# Tuning a minibinder against a tail fiber protein

The target was a tail fiber protein, with this sequence: MAEYGISTWDANGKYNNYGIKPSVVVGMFSLSTGQVSGSYTFNVPSGYKLSYAISLDEGSSAGDRRKITISGNKITISNAGSSIGADIWPTTKCDVVVFLETA

The starting minibinder had this sequence: EFKLPFKAPTDDRIVSATAVLENGILRITIKFEGRDKPFTIIIPNAKDFRVGDIINIFDKKGRVLEVPRITN

Backbone model:
Amino acid sequence: MAEYGISTWDANGKYNNYGIKPSVVVGMFSLSTGQVSGSYTFNVPSGYKLSYAISLDEGSSAGDRRKITISGNKITISNAGSSIGADIWPTTKCDVVVFLETA
Amino acid sequence: EFKLPFKAPTDDRIVSATAVLENGILRITIKFEGRDKPFTIIIPNAKDFRVGDIINIFDKKGRVLEVPRITN
Repeated sequence: MAEYGISTWDANGKYNNYGIKPSVVVGMFSLSTGQVSGSYTFNVPSGYKLSYAISLDEGSSAGDRRKITISGNKITISNAGSSIGADIWPTTKCDVVVFLETA
Repeated sequence: EFKLPFKAPTDDRIVSATAVLENGILRITIKFEGRDKPFTIIIPNAKDFRVGDIINIFDKKGRVLEVPRITN
């Protein structure tokens, strides 16, 4: 599997530092097809909070959807049933990248 | 600069990328050669990004492969 990176810049080609310093990735985890549970804990320094990015390989999910919830230093995966909404995703196989942003 | 790693679903090369920001959610869609199925990287809390910002997609050697601008 090839690995890539994404960086961002403002419209003028300068650092995208609108209160986010160059990101520190604090972890990654994968979710299996159909997975609707999980708990992941990270080191979060004072003045920072967790954020995530999700890599979706578009396709059908075979059932319930999953919700990704951040609370403090923890990211929790829970069963969202047929719900559609914020932080609710199809249960496709995917990767989640966890990074810090300023609080 | 903000760097976000991702693992590709294929070994085929990237042929295009787009970036759309709506309701504070950033969706980066990447097309790979020979693959019709979209591959999407989503940042659901993208409050610090703006329309017109530049997304650099680069390989592990640091070569910039695609540079879509964020639209809405």

All structures and binding effects described here come from computation, not experiment.

## 1. L to I at position 4

The first mutant changed L to I at position 4 of the starting design, and predicted binding improved. Binder I4 kept the backbone hydrogen bond to target I6, but its side chain rested on that residue instead of target A53, V97 and F99. Nearby, binder F2 gained contacts with target P22, V24 and V25, so isoleucine may have helped the ring settle into this hydrophobic patch. The mutant became the reference, the design on which further mutations were made and judged.

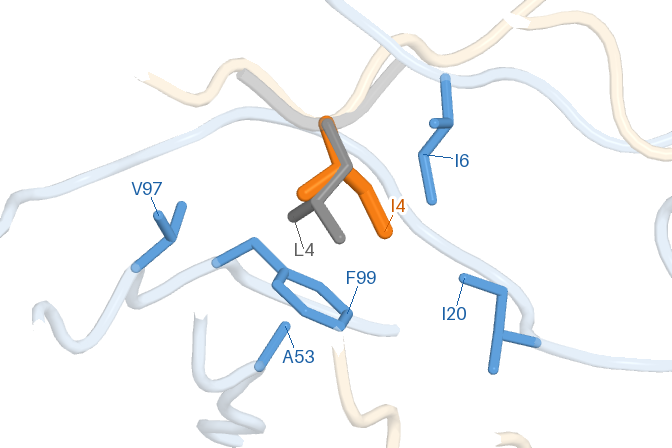
L to I at position 4, with the old side chain gray, the new one orange, and target I6, I20, A53, V97 and F99 blue. Throughout, dashed lines are the polar contacts of just the one model drawn; the discussion ignores those that don't recur across predictions.

## 2. K to R at position 7

Predicted binding was stronger with K to R at position 7. The lysine had lain against target M1, whereas the arginine formed a salt bridge with target D95 and a hydrogen bond to target S30. Its broad, positively charged tip probably suited these polar partners better. This mutant became the reference.

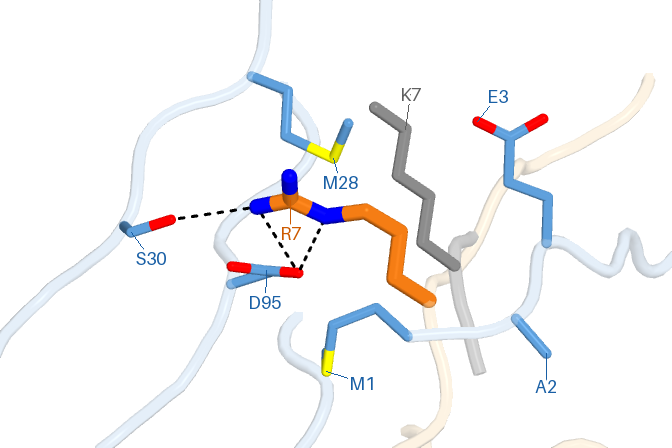
K to R at position 7, with target M1, S30 and D95.

## 3. I to M at position 57

Changing I to M at position 57 made predicted binding much weaker. The isoleucine had only grazed target G5 and I6. Methionine made fuller contact with I6, but binder F2 lost target I20, V24 and V25. The longer, more flexible side chain may have shifted how the binder sat.

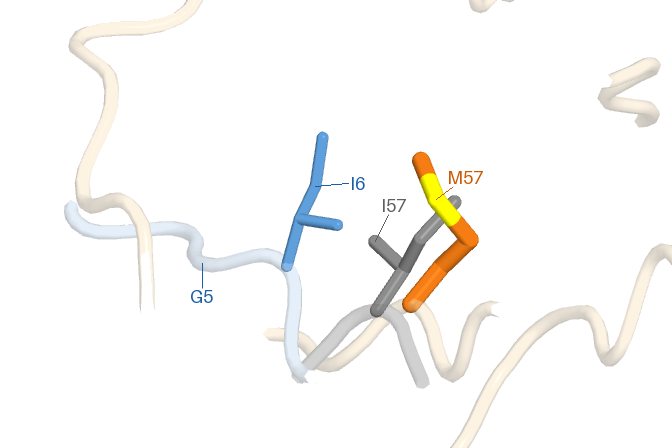
I to M at position 57, beside target G5 and I6.

## 4. P to I at position 5 and L to F at position 65

This mutant combined P to I at position 5 with L to F at position 65, and predicted binding was greatly reduced. Binder position 5 traded hydrophobic target V97 for charged E3, while binder F65 failed to keep the leucine's contact with target Y4. Either mutation, or both, could have been responsible.

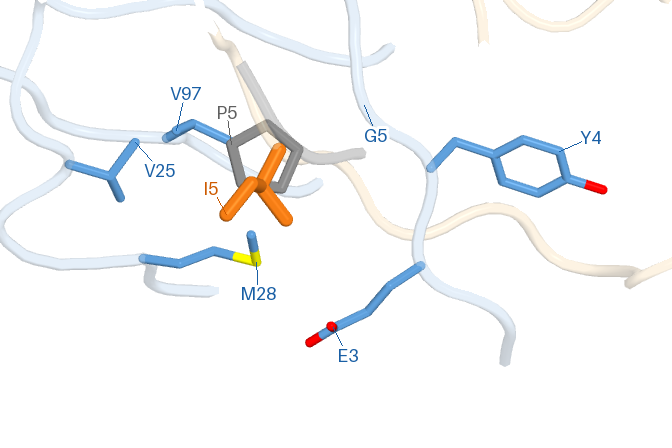
P to I at position 5, with target E3, V25 and V97.

## 5. I to N at position 25 and P to W at position 44

Together, I to N at position 25 and P to W at position 44 improved predicted binding. Binder N25 made a hydrogen bond to the backbone of target A86, where isoleucine had made no lasting contact. Binder P44 had touched target Y52 and W89; tryptophan lay against target S51, Y52 and I70 and added a backbone hydrogen bond with Y52.

Unlike proline, tryptophan offers a backbone NH and a large ring, though neither mutation can take the credit alone. Both were carried into the new reference.

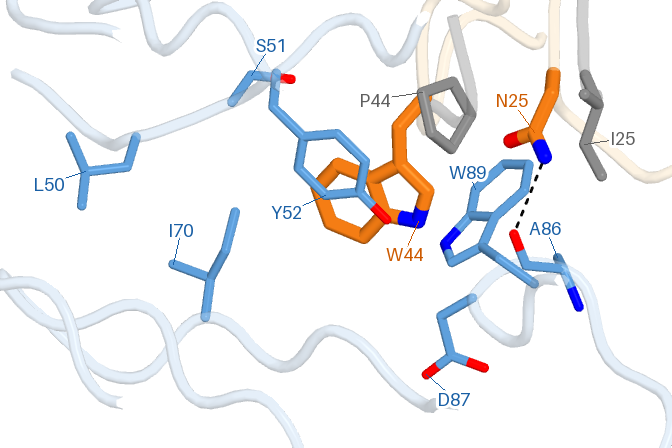
P to W at position 44 and I to N at position 25, with target S51, Y52, I70, A86 and W89.

## 6. I to V at position 4

With I to V at position 4, predicted binding was weaker. The backbone hydrogen bond to target I6 survived, but binder F2 moved from target P22, V24 and V25 toward I20. It had also missed those contacts with leucine at position 4, suggesting that isoleucine's size and branching together positioned the ring. The reference kept I4.

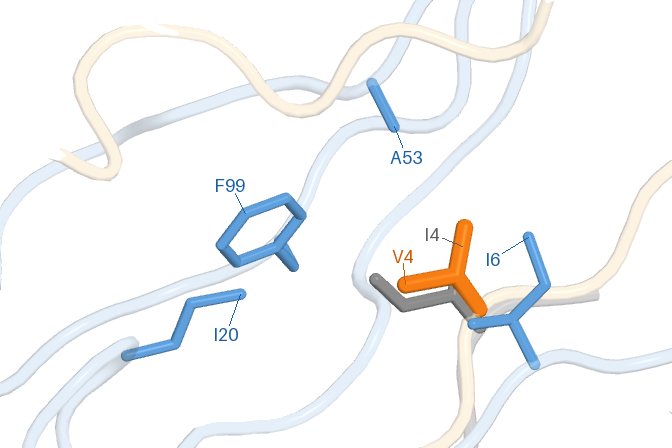
I to V at position 4, among target I6, I20, A53 and F99.

## 7. F to D at position 6

Mutating F to D at position 6 sharply reduced predicted binding. Binder F6 had covered target Y4, G5 and I6 and shared a backbone hydrogen bond with Y4. Aspartate lost all of this and only brushed target M1. A small, charged group was probably a poor match for that largely nonpolar surface.

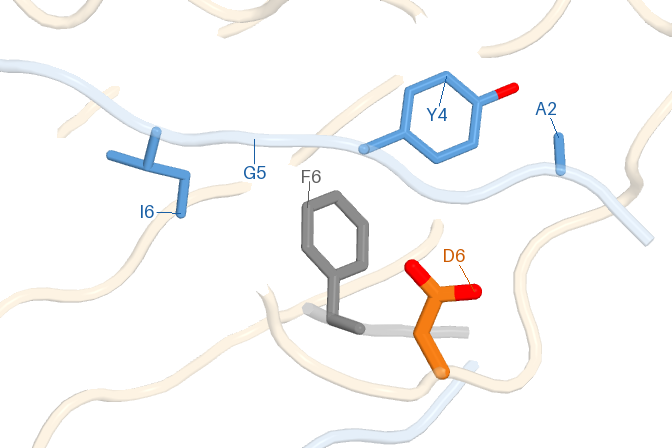
F to D at position 6, with target A2, Y4, G5 and I6.

## 8. R to L at position 69

Predicted binding became much weaker after R to L at position 69. The arginine had donated a hydrogen bond to the backbone of target A11, which a leucine side chain cannot do, and binder L69 found no stable partner. Binder D53 also lost its bond to target A11, so the arginine may have supported a small polar network.

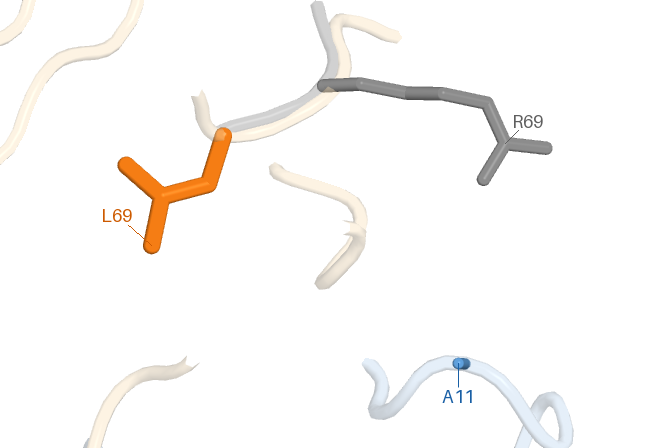
R to L at position 69, near target A11.

## 9. F to L at position 6 and I to V at position 41

Pairing F to L at position 6 with I to V at position 41 greatly reduced predicted binding. Binder L6 retained target Y4 and I6 but lost G5, and binder V41 only skimmed target I6, against which isoleucine had rested. Shrinking both side chains may have loosened the fit around this target strand, although their effects could not be separated.

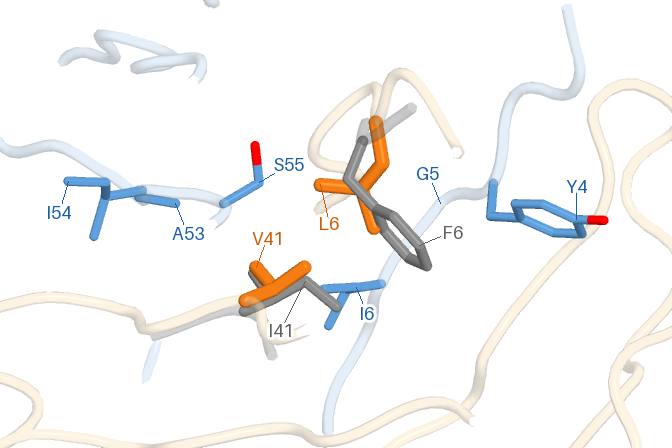
F to L at position 6 and I to V at position 41, with target Y4, G5, I6, I54 and S55.

## 10. I to K at position 55

The mutant with I to K at position 55 had far weaker predicted binding. Binder I55 had sat against target T8, while the lysine contacted target W9 instead. Putting a long, charged side chain in a compact hydrophobic one's place probably disturbed the fit, and binder F2 and F39 lost contacts too.

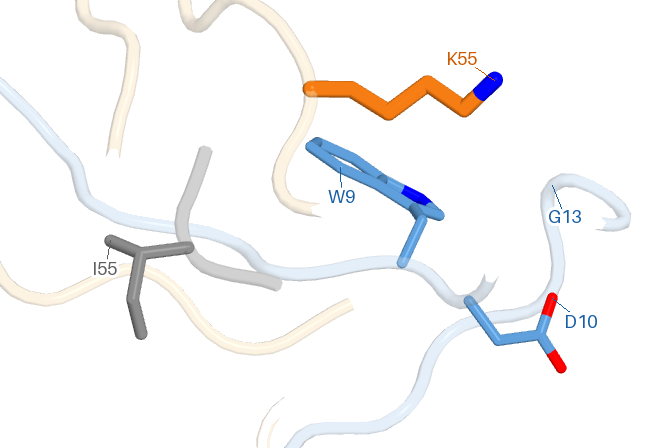
I to K at position 55, with the old binder laid onto the new pose beside target W9, D10 and G13.

## 11. F to Y at position 6

Changing F to Y at position 6 left predicted binding much weaker. The ring still met target Y4 and G5, but lost target I6, and the backbone hydrogen bond to Y4 disappeared. So did the one between binder A8 and target A2. Tyrosine adds only a hydroxyl, so the site seemed to have little tolerance for extra bulk or polarity.

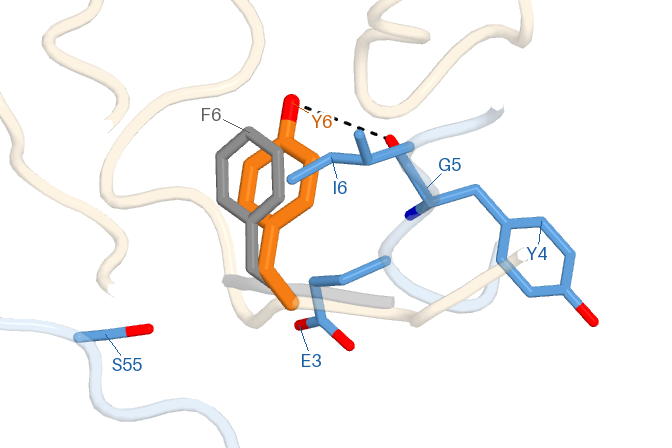
F to Y at position 6, with target Y4, G5, I6 and S55.

## 12. E to Q at position 1 and F to D at position 2

E to Q at position 1 came with F to D at position 2, and predicted binding was heavily reduced. Binder Q1 lost the glutamate's contacts with target W9 and Y15. Binder D2 made backbone hydrogen bonds to target S7 and Y15, but left the patch of target P22 through V25 and F99. Uncovering that hydrophobic surface was a plausible cost, though neither mutation was tried alone.

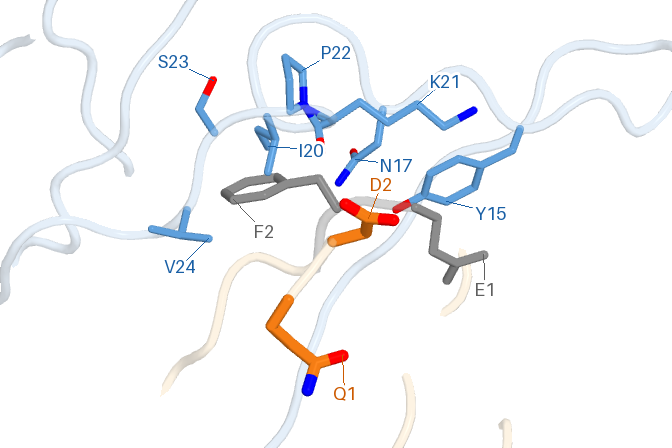
F to D at position 2 and E to Q at position 1, with target Y15, P22, S23 and V24.

## 13. I to V at position 43 and K to S at position 60

Combining I to V at position 43 with K to S at position 60 gave much weaker predicted binding. Binder V43 no longer reached target I20, and binder S60 lost the backbone hydrogen bond that lysine had made with target E3. Both shorter residues were left in marginal contact, and either may have mattered.

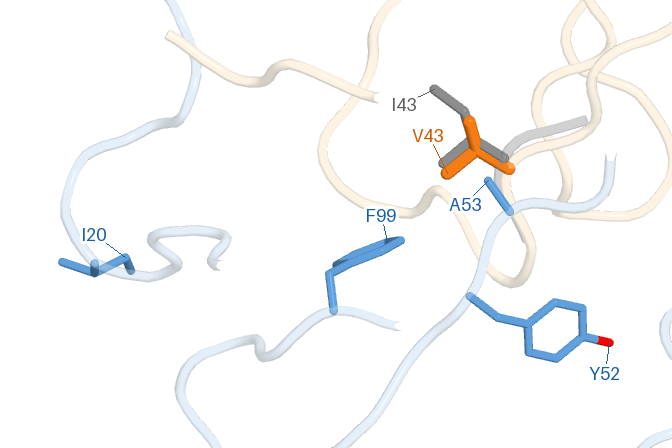
I to V at position 43, among target I20, Y52, A53 and F99.

## 14. I to L at position 42

Predicted binding was reduced by I to L at position 42. Leucine kept the backbone hydrogen bond to target I54 and the contact with target W89, but lost side-chain packing against target I54 and L56. Isoleucine branches closer to the backbone, which probably fitted this strand pairing better.

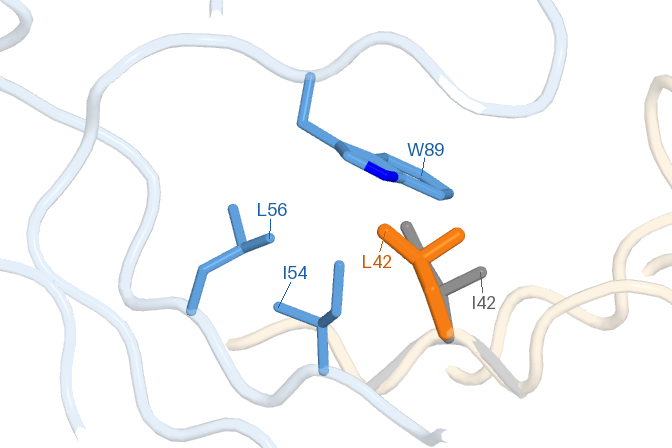
I to L at position 42, facing target I54, L56 and W89.

## 15. A to I at position 8

With A to I at position 8, predicted binding was far weaker. Both side chains touched target Y4, but isoleucine lost the backbone hydrogen bond to target A2, and binder F32 came away from Y4. The larger residue may have crowded the space around that tyrosine.

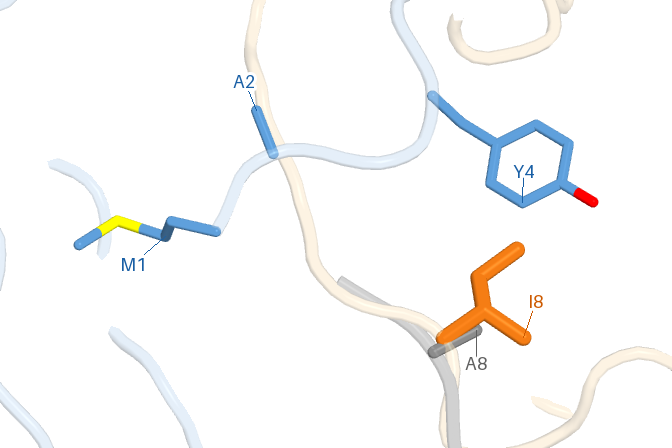
A to I at position 8, with target M1, A2 and Y4.

## 16. D to E at position 12

Mutating D to E at position 12 left predicted binding essentially unchanged. Both acidic residues only grazed target Y4 from a binder loop, where a little extra length apparently mattered little. The reference kept D12.

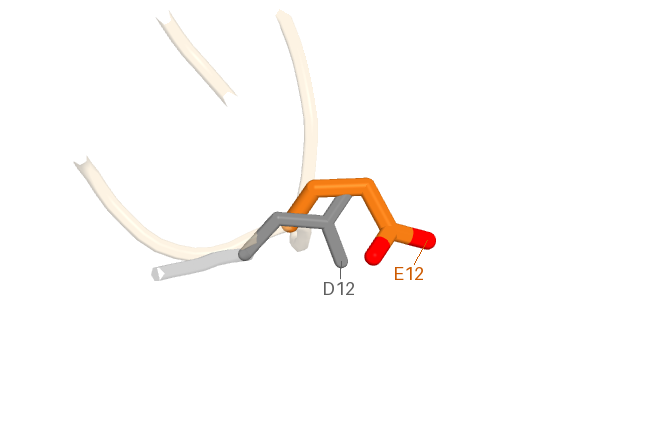
D to E at position 12, with no target residue close enough to be drawn.

## 17. T to M at position 10 and L to F at position 65

This mutant carried T to M at position 10 and L to F at position 65, and predicted binding was greatly reduced. Binder M10 preserved the backbone hydrogen bond to target Y4, while binder F65 lost contact with that tyrosine, as in mutant 4. The repetition cast suspicion on F65, but it was never tested by itself.

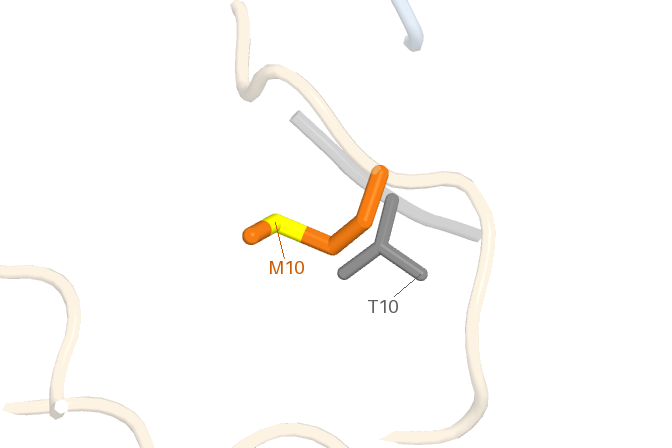
T to M at position 10, with no target residue near enough to appear.

## 18. I to E at position 28

Changing I to E at position 28 made predicted binding much weaker. Binder I28 had rested against target I6, and burying a charge there would probably be costly. The mutant could not be placed reliably on the target, so its contacts could not confirm that explanation.

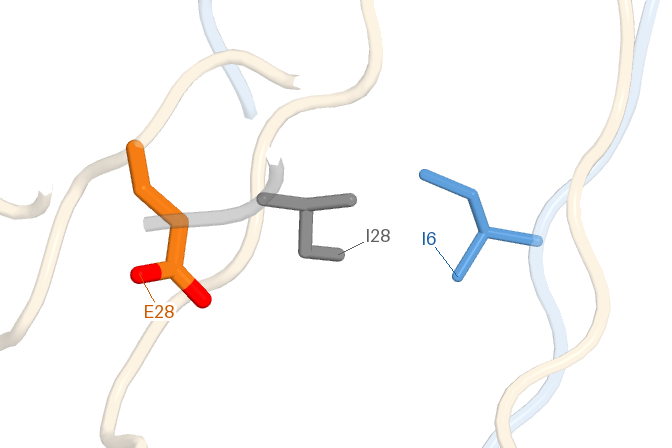
I to E at position 28, with the mutant laid onto the earlier design's pose beside target I6.

## The resulting design

The best design was mutant 5, which carried L to I at position 4, K to R at position 7, I to N at position 25 and P to W at position 44. Its predicted binding was much stronger than the starting design's, and its interface was modelled with confidence.

Its sequence was: EFKIPFRAPTDDRIVSATAVLENGNLRITIKFEGRDKPFTIIIWNAKDFRVGDIINIFDKKGRVLEVPRITN

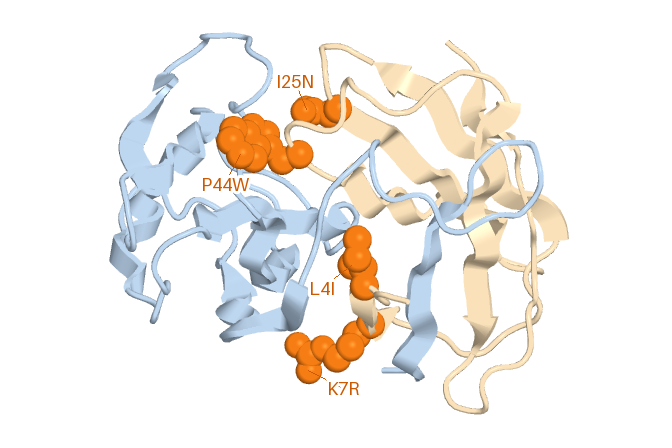
The whole final complex, with the target pale blue, the binder pale orange and the side chains that differ from the start as orange spheres.

## What this target wants from a binder

The predictions favored a binder that paired its backbone with the target's strands. Binder positions 4, 6 and 8, along with 54, 56, 58 and 60, bonded to the target stretch from A2 to W9. Binder positions 40, 42 and 44 did the same with target L56, I54 and Y52.

Around that framework, they favored closely fitted hydrophobic side chains. On the binder, that meant phenylalanine at position 6 over target Y4 to I6, a small alanine at 8, and isoleucine at 4, 28, 42, 55 and 57. Binder F2, covering target P22 to V25 and F99, also looked important. It was only changed in a double mutant, however, and the same caution applies to binder I41, I43, W44 and L65.

The preferred polar side chains had specific partners: binder R7 with target D95, binder R69 with the backbone of target A11, and possibly binder N25 with the backbone of target A86.

The predictions argued against putting charges at hydrophobic positions, adding bulk at binder position 8, or assuming that a similar residue would do. Even tyrosine for phenylalanine at position 6, or leucine for isoleucine at position 42, reduced predicted binding.